The target is a NUDIX hydrolase from Rhizobiaceae. Its binding site spans several β-strands, where tyrosines and small nonpolar side chains are bordered by basic loops and acidic patches.

Target sequence: MTSEPSHLQKLAQAGELLFTGDVRKQYAAICYRREAAEEYEMLIVTGRKSGRWVLPRGWPMDGKSPHKVAAREAFEEAGIRGKAGKKPVGYYTYAKRLDDGRVAPCMVEVFALSVEKVVKNFPEQSQRQLRWVSFTEAQNLVDEPELRSLILNFGAGLIRRG

The starting design is an 83-residue minibinder: MEKYIKLLKEVVKEEKKKPVKEPESYTVKFKGYKFQVQNNEDKVQVRLFDKETLKLYSVMAKKDAEESDFVVDVFQLPVVDDD

Here is the predicted structure of the unmutated complex.
């Protein structure tokens, strides 16, 4: 006769939840500008703690569409104003260390942002280094494998249109 | 690892049949696992994250691809403590 699961059976069942497609979501911007007929630059910024090269990105905001969140984070982190497309250009995943020490998957939804203005005084100017780099340079400087591919593919698509 | 790739391929085969006009991101339950799906007009990608090893298992297919042409990747994710 079956009985209530033992403590070990409950631990085994909880262990089956160690694999997941549940992710924490963030929104990011590839902020790009044309420097010449077939030459583009995009913006990368340092992470505030790690110093790693990343895209401007942030958490969802109530009542704000994802592409508008990406645009807001681009301004707050890098002083960028411009037009963000409504459709994501891709996604990438990284492992986020939480404040309590646990690690969770974050999936970042990425939007293209065509830069119109760069502002020198912005909220996080003292906390981040900024670089304008080619798409090839950017994909070599970021760490996430999916982000490297996304940057290269996005850049190739822009050149084909131009 | 082969077990998870096989499961991912089954989810890709089913989800690639879905007619999609706008990009969609959702989860699908299959055989006791939740899978993260990104689906658009051109392709589908299905991901499964291992919370202990921090590996991401991924299978991607264009909508007209046969299983032999599915793209299989296993990534070791970097750990980041920035926002």
């Amino acid at each position: 006769m079956t009985s209530e699961p033992s403590h070990l059976q409950k631990l085994a069942q909880a262990g089956e939840l160690l694999f997941t497609g549940d992710v924490r979501k963030q929104y990011a911007a590839i902020c790009y500008r044309r420097e010449a007929a077939e030459e583009y630059e995009m913006l990368i910024v340092t992470g505030r703690k790690s110093g790693r090269w990343v895209l401007p990105r942030g958490w969802p905001m109530d009542g704000k569409s994802p592409h508008k969140v990406a645009a807001r984070e681009a301004f707050e982190e890098a002083g960028i104003r411009g037009k963000a497309g409504k459709k994501p250009v891709g996604y990438y995943t990284y492992a986020k260390r939480l404040d309590d020490g646990r690690v969770a998957p974050c999936m970042v939804e990425v939007f293209a942002l065509s830069v119109e203005k760069v502002v020198k005084n912005f909220p996080e100017q003292s906390q981040r280094q900024l670089r304008w780099v080619s798409f090839t340079e950017a994909q070599n400087l970021v760490d996430e494998p999916e982000l490297r591919s996304l940057i290269l593919n996005f850049g190739a698509g822009l050149i084909r249109r131009g | 690892m082969e077990k998870y790739i096989k499961l991912l391929k089954e989810v890709v085969k089913e989800e690639k049949k879905k007619p999609v006009k706008e990009p969609e991101s959702y989860t699908v339950k299959f055989k006791g696992y939740k899978f993260q799906v990104q689906n658009n007009e051109d392709k589908v990608q299905v991901r499964l994250f291992d919370k202990e090893t921090l590996k991401l298992y991924s299978v991607m297919a264009k909508k007209d691809a046969e299983e032999s042409d599915f793209v299989v990747d296993v990534f070791q994710l970097p750990v980041v403590d920035d926002d």

Every structure here is modelled, and every verdict on binding comes from computation rather than measurement. Each candidate is made from the best design so far, the reference, and compared with it. Residues belong to the binder unless marked as the target's.

## Candidate 1

For P23K with L54F, predicted binding is flat. In strand 4, phenylalanine rests against target V103 just as leucine does. Loop residue 23 trades a glancing contact with target Y91 for a position near the like-charged target K25, with no evident net cost. Neither mutation is kept.

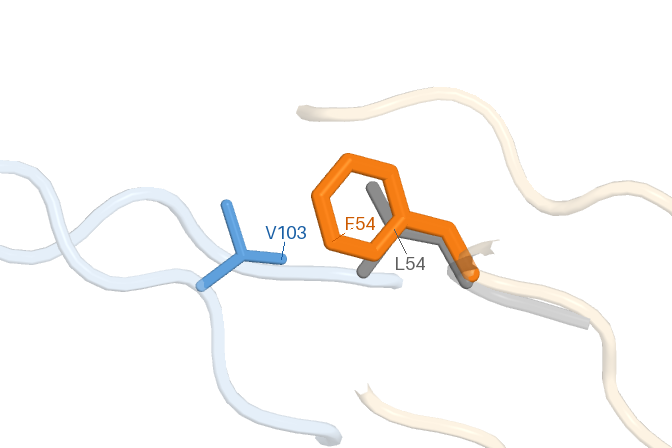
L54F beside target V103, with the old side chain gray, the new one orange and target residues blue. The close-ups each come from a single predicted structure, whose polar contacts are dashed; the text counts only contacts that most of the models share.

## Candidate 2

S25T with F49Y probably impairs binding. T25 in strand 1 settles against target Y91 and M107. In strand 3, residue 49 still meets target P105 but loses its backbone hydrogen bond to target T20. The added hydroxyl may suit this nonpolar patch poorly, though either mutation could be responsible. Both are dropped.

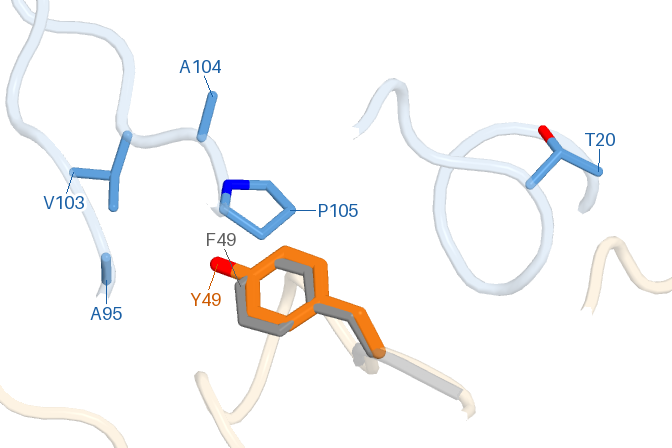
F49Y among target T20, A95, V103 and P105.

## Candidate 3

The Q38T variant's predicted grip is tighter than before. The shorter side chain in strand 2 keeps target Y91 and releases target M107, while E41 gains a salt bridge to target K87. Threonine's preference for β-strands may steady this segment. The variant becomes the reference.

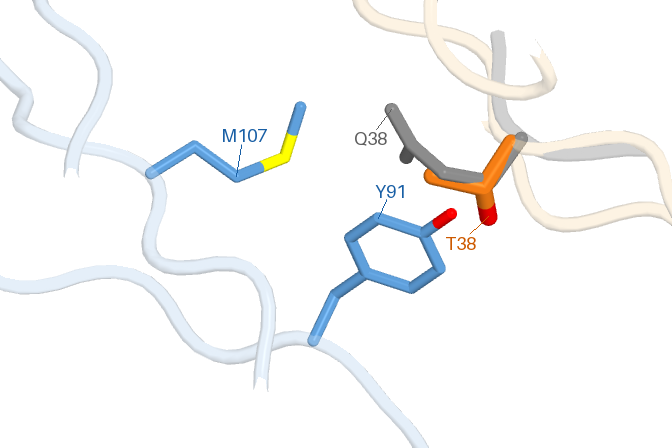
Q38T beside target Y91 and M107.

## Candidate 4

Evaluated together, S25K and V80F hurt computed binding severely. K25 leaves target Y91 for target M107 and a salt bridge with target E109. F80, in the C-terminal tail, adds target R52 and E144 to its contacts. However, T38 loses target Y91, and the salt bridges of K34 and E41 disappear, suggesting that the larger side chains disturb the wider fit. The reference stands.

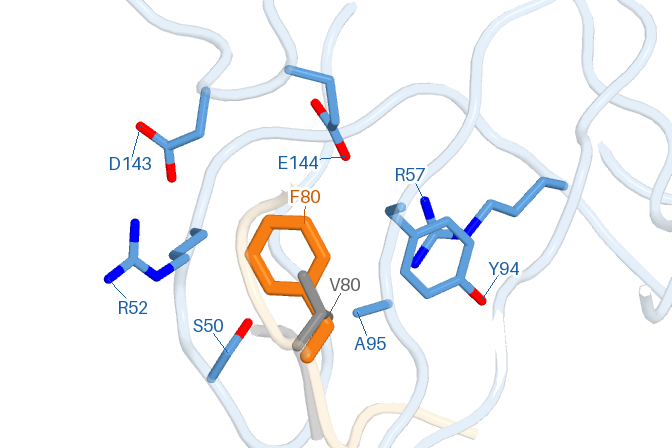
V80F among target R52, Y94, A95 and E144.

## Candidate 5

The pair L56I and L77I falls far below the reference in predicted binding. Residue 56 in strand 4 nearly loses target T93, while residue 77 in strand 5 keeps target T93 and Y94 and adds target A95. Isoleucine branches closer to the backbone than leucine, so shape may matter here as much as hydrophobicity. Neither mutation is retained.

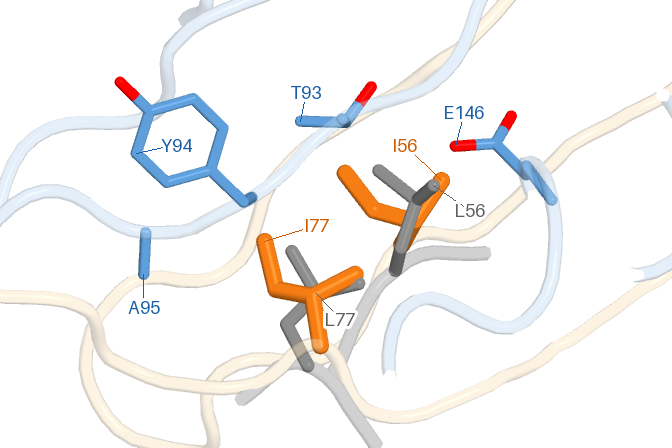
L56I and L77I near target T93, Y94, A95 and E146.

## Candidate 6

With K34E and V79A, predicted affinity improves. Residue 34 in strand 2 gives up a salt bridge to target D22 and lies against target G21. In the tail, A79 keeps target R97 and gains target V103, while D81 and D82 form backbone hydrogen bonds to target S50 and R48, respectively. A better-seated tail could explain the gain, but neither mutation can be credited separately. Both enter the reference.

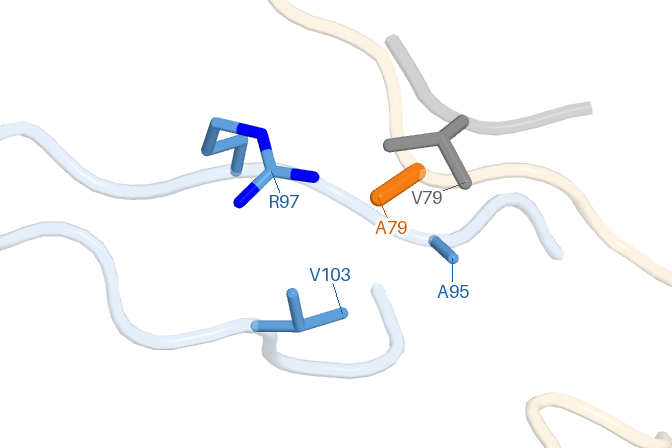
V79A beside target A95, R97 and V103.

## Candidate 7

The prediction for F30Y with N40E is unchanged binding. Residue 30 in strand 1 has no lasting target contact with either ring. Residue 40 in strand 2, previously free of the target, now reaches target Y91 without evident benefit. The reference is retained.

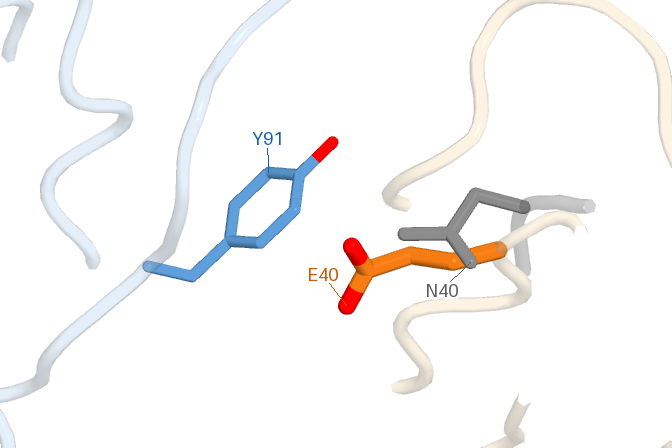
N40E beside target Y91.

## Candidate 8

L56M with D83E is expected to weaken binding. The terminal residue, formerly a marginal contact, now lies against target R48 and K49 and forms a salt bridge with target K96. Yet M56 only grazes target T93, and D82 loses backbone hydrogen bonds to target R48 and K49. Either loss might outweigh the new pairing, and both mutations are discarded.

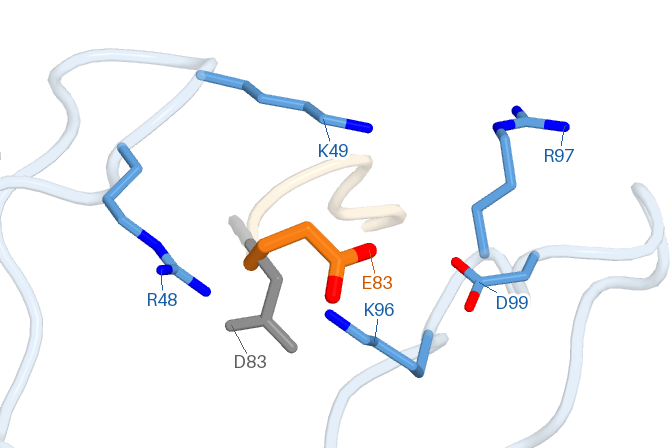
D83E among target R48, K49 and K96.

## Candidate 9

With N40E alone, the modelled grip is no tighter or looser. Glutamate again meets target Y91, which asparagine does not, and S25 gains hydrogen bonds to target K25 and E109. Added contacts need not bring an advantage, perhaps because polar groups must shed water to form them. The reference stays.

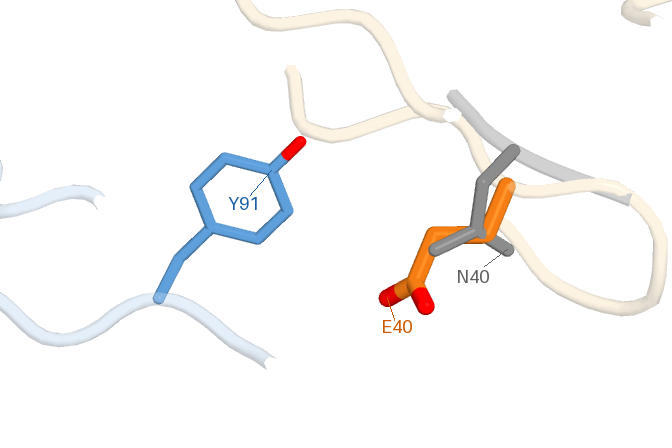
The single mutation N40E near target Y91.

## Candidate 10

E24Q and T38I, assessed together, greatly hurt predicted binding. Residue 24 in strand 1 loses its faint contacts with target K87 and P88, while residue 38 still rests on target Y91. Removing a negative charge near a lysine, or a hydroxyl at 38, may be costly, but the contacts do not explain so large a drop. Neither mutation is kept.

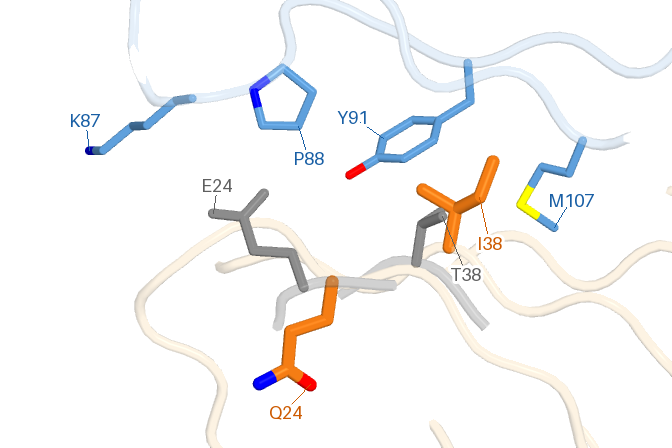
E24Q and T38I near target K87, P88, Y91 and M107.

## Candidate 11

The pair K51Y and E52D matches the reference in computed binding. Loop residue 51 exchanges its salt bridge with target D22 for a hydrogen bond to that residue's backbone and contact with target P105, apparently an even trade. Residue 52 has no steady partner in either form. The reference is unchanged.

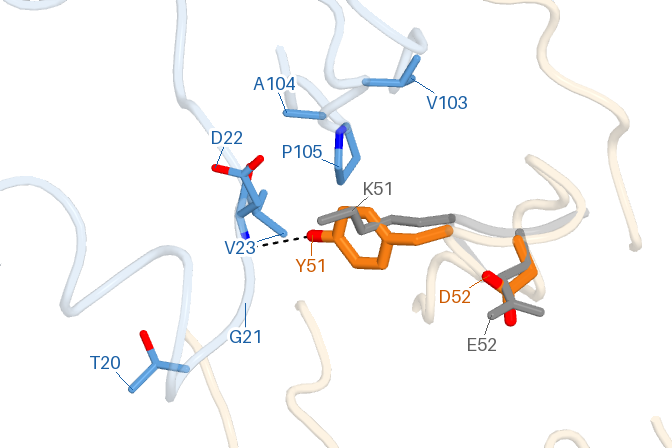
K51Y and E52D near target D22, V23 and P105.

## Candidate 12

With K43V, predicted affinity is maintained. Neither side chain at this strand 3 position engages the target steadily, which probably explains why the charge is dispensable. The mutation is not carried forward.

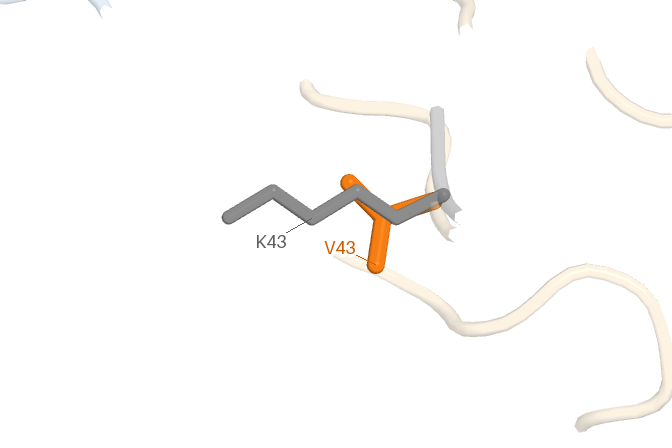
K43V, with no target residue near enough to draw.

## Candidate 13

For V28I with N40E, predicted binding is up. Residue 28 in strand 1 has no steady target contact before or after, and E40 merely brushes target Y91. Nearby, S25 gains hydrogen bonds to target K25 and contact with target M107. Since N40E alone is neutral, V28I appears to matter, by itself or with E40, perhaps by adjusting the binder's internal packing. This candidate becomes the reference.

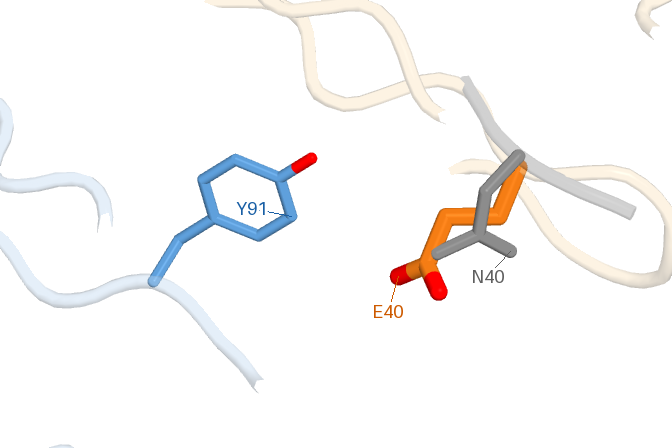
N40E beside target Y91, with the old binder laid onto the new pose.

## Candidate 14

I28V with F49E probably impairs binding severely. The complex cannot be modelled with confidence, so its contacts are unknown. The reversion at 28 only restores the valine of earlier references, which points to F49E as the larger problem: it puts a charge where phenylalanine covers the nonpolar target A95, V103 and P105. The reference stands.

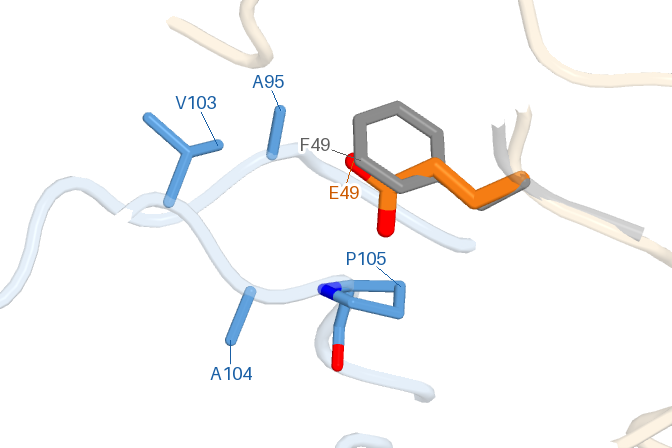
F49E near target A95, V103 and P105, with the variant laid onto the earlier design's pose.

## Candidate 15

The variant carrying Y26F and D81Y has about the same predicted grip. Residue 26 in strand 1 skims target M107 either way. Residue 81 abandons target K49 and S50, lies against target R52, Y94 and D143, and bonds through its backbone to target A95 and R97. The tail seems to find a comparable alternative seat. Neither mutation is adopted.

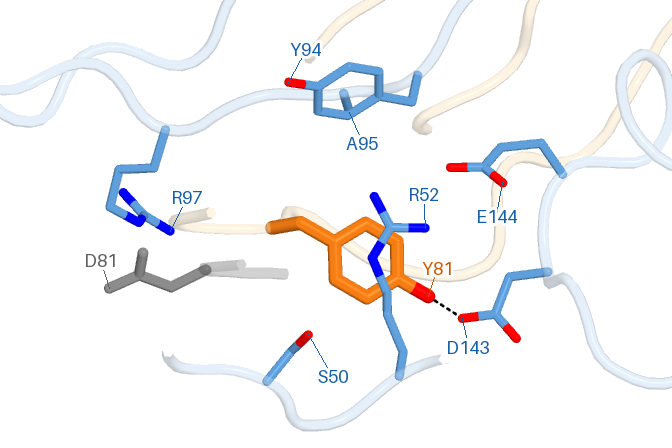
D81Y among target S50, R52, Y94, R97 and D143.

## Candidate 16

On evaluation, L77V hurts computed binding. Leucine lies against target T93 and Y94, whereas valine, one carbon shorter, scarcely reaches target T93 and A95. Backbone pairing is also lost at D81 and D82. The leucine may help position the tail, and it stays.

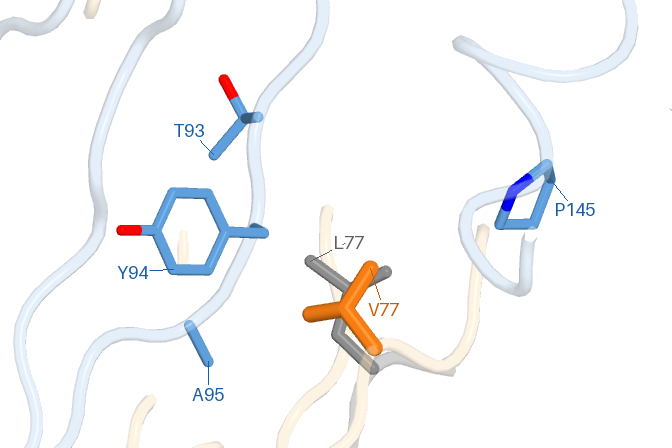
L77V near target T93, Y94, A95 and P145.

## Candidate 17

F49L stands level with the reference in predicted binding. Leucine keeps target A95 and P105 while releasing target V103, suggesting that this patch needs nonpolar cover but not necessarily a ring. The reference keeps F49.

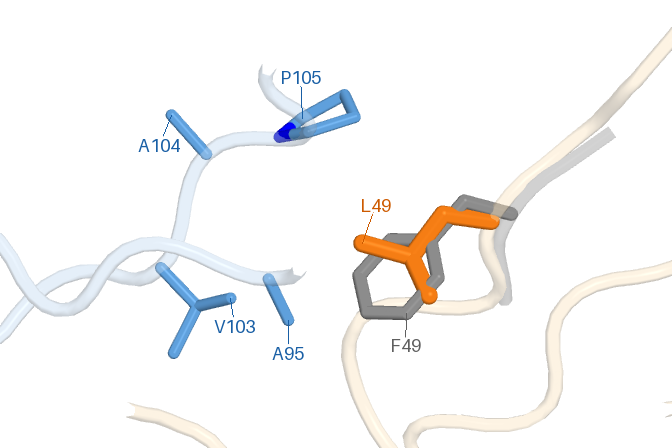
F49L beside target A95, V103 and P105.

## The resulting design

The best design is candidate 13, which carries V28I, K34E, Q38T, N40E and V79A. Its predicted binding is far better than the starting design's, and its interface is modelled with confidence.

Final sequence: MEKYIKLLKEVVKEEKKKPVKEPESYTIKFKGYEFQVTNEEDKVQVRLFDKETLKLYSVMAKKDAEESDFVVDVFQLPAVDDD

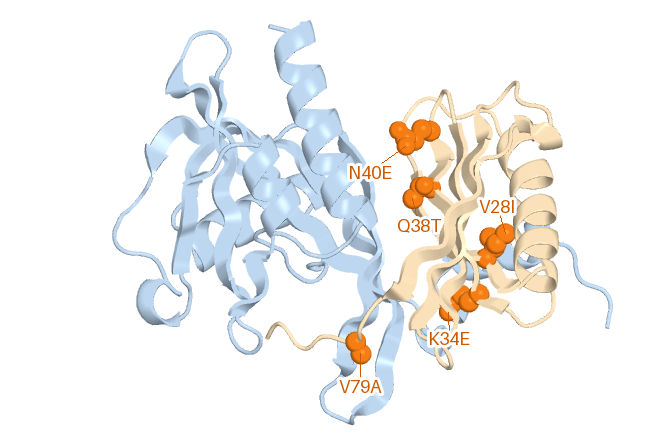
The final complex, with the target pale blue, the binder pale orange and side chains that differ from the start as orange spheres.

## What the predictions favor

The predictions favor well-fitted nonpolar cover for the target's strands: phenylalanine or leucine at 49 against target A95 and P105, leucine at 56 on target T93, and leucine at 77 on target T93 and Y94. Beside these, F75 meets target P145 and R47 pairs with target E146.

Around target Y91, the favored side chains are small and polar, with threonine at 38 and serine at 25, the latter hydrogen-bonding to target K25 and E109. Isoleucine at 28, in the company of E40, seems to help indirectly.

The tail fares best with backbone pairing from V80 to target A95 and R97, followed by aspartates facing target R48, K49, R52, R57 and R128, although 81 also accepts tyrosine. Alanine at 79 and glutamate at 34 are favored as a pair.

The clearest things to avoid are shortening L77 and, by inference, placing an acidic residue at 49. Replacements of L56, larger residues at 25 or 80, and E24Q, T38I, F49Y, L77I and D83E are suspect, but each appears only in a losing pair. A new salt bridge or extra contact does not by itself promise better predicted binding, so each mutation should be judged by its effect on the whole interface.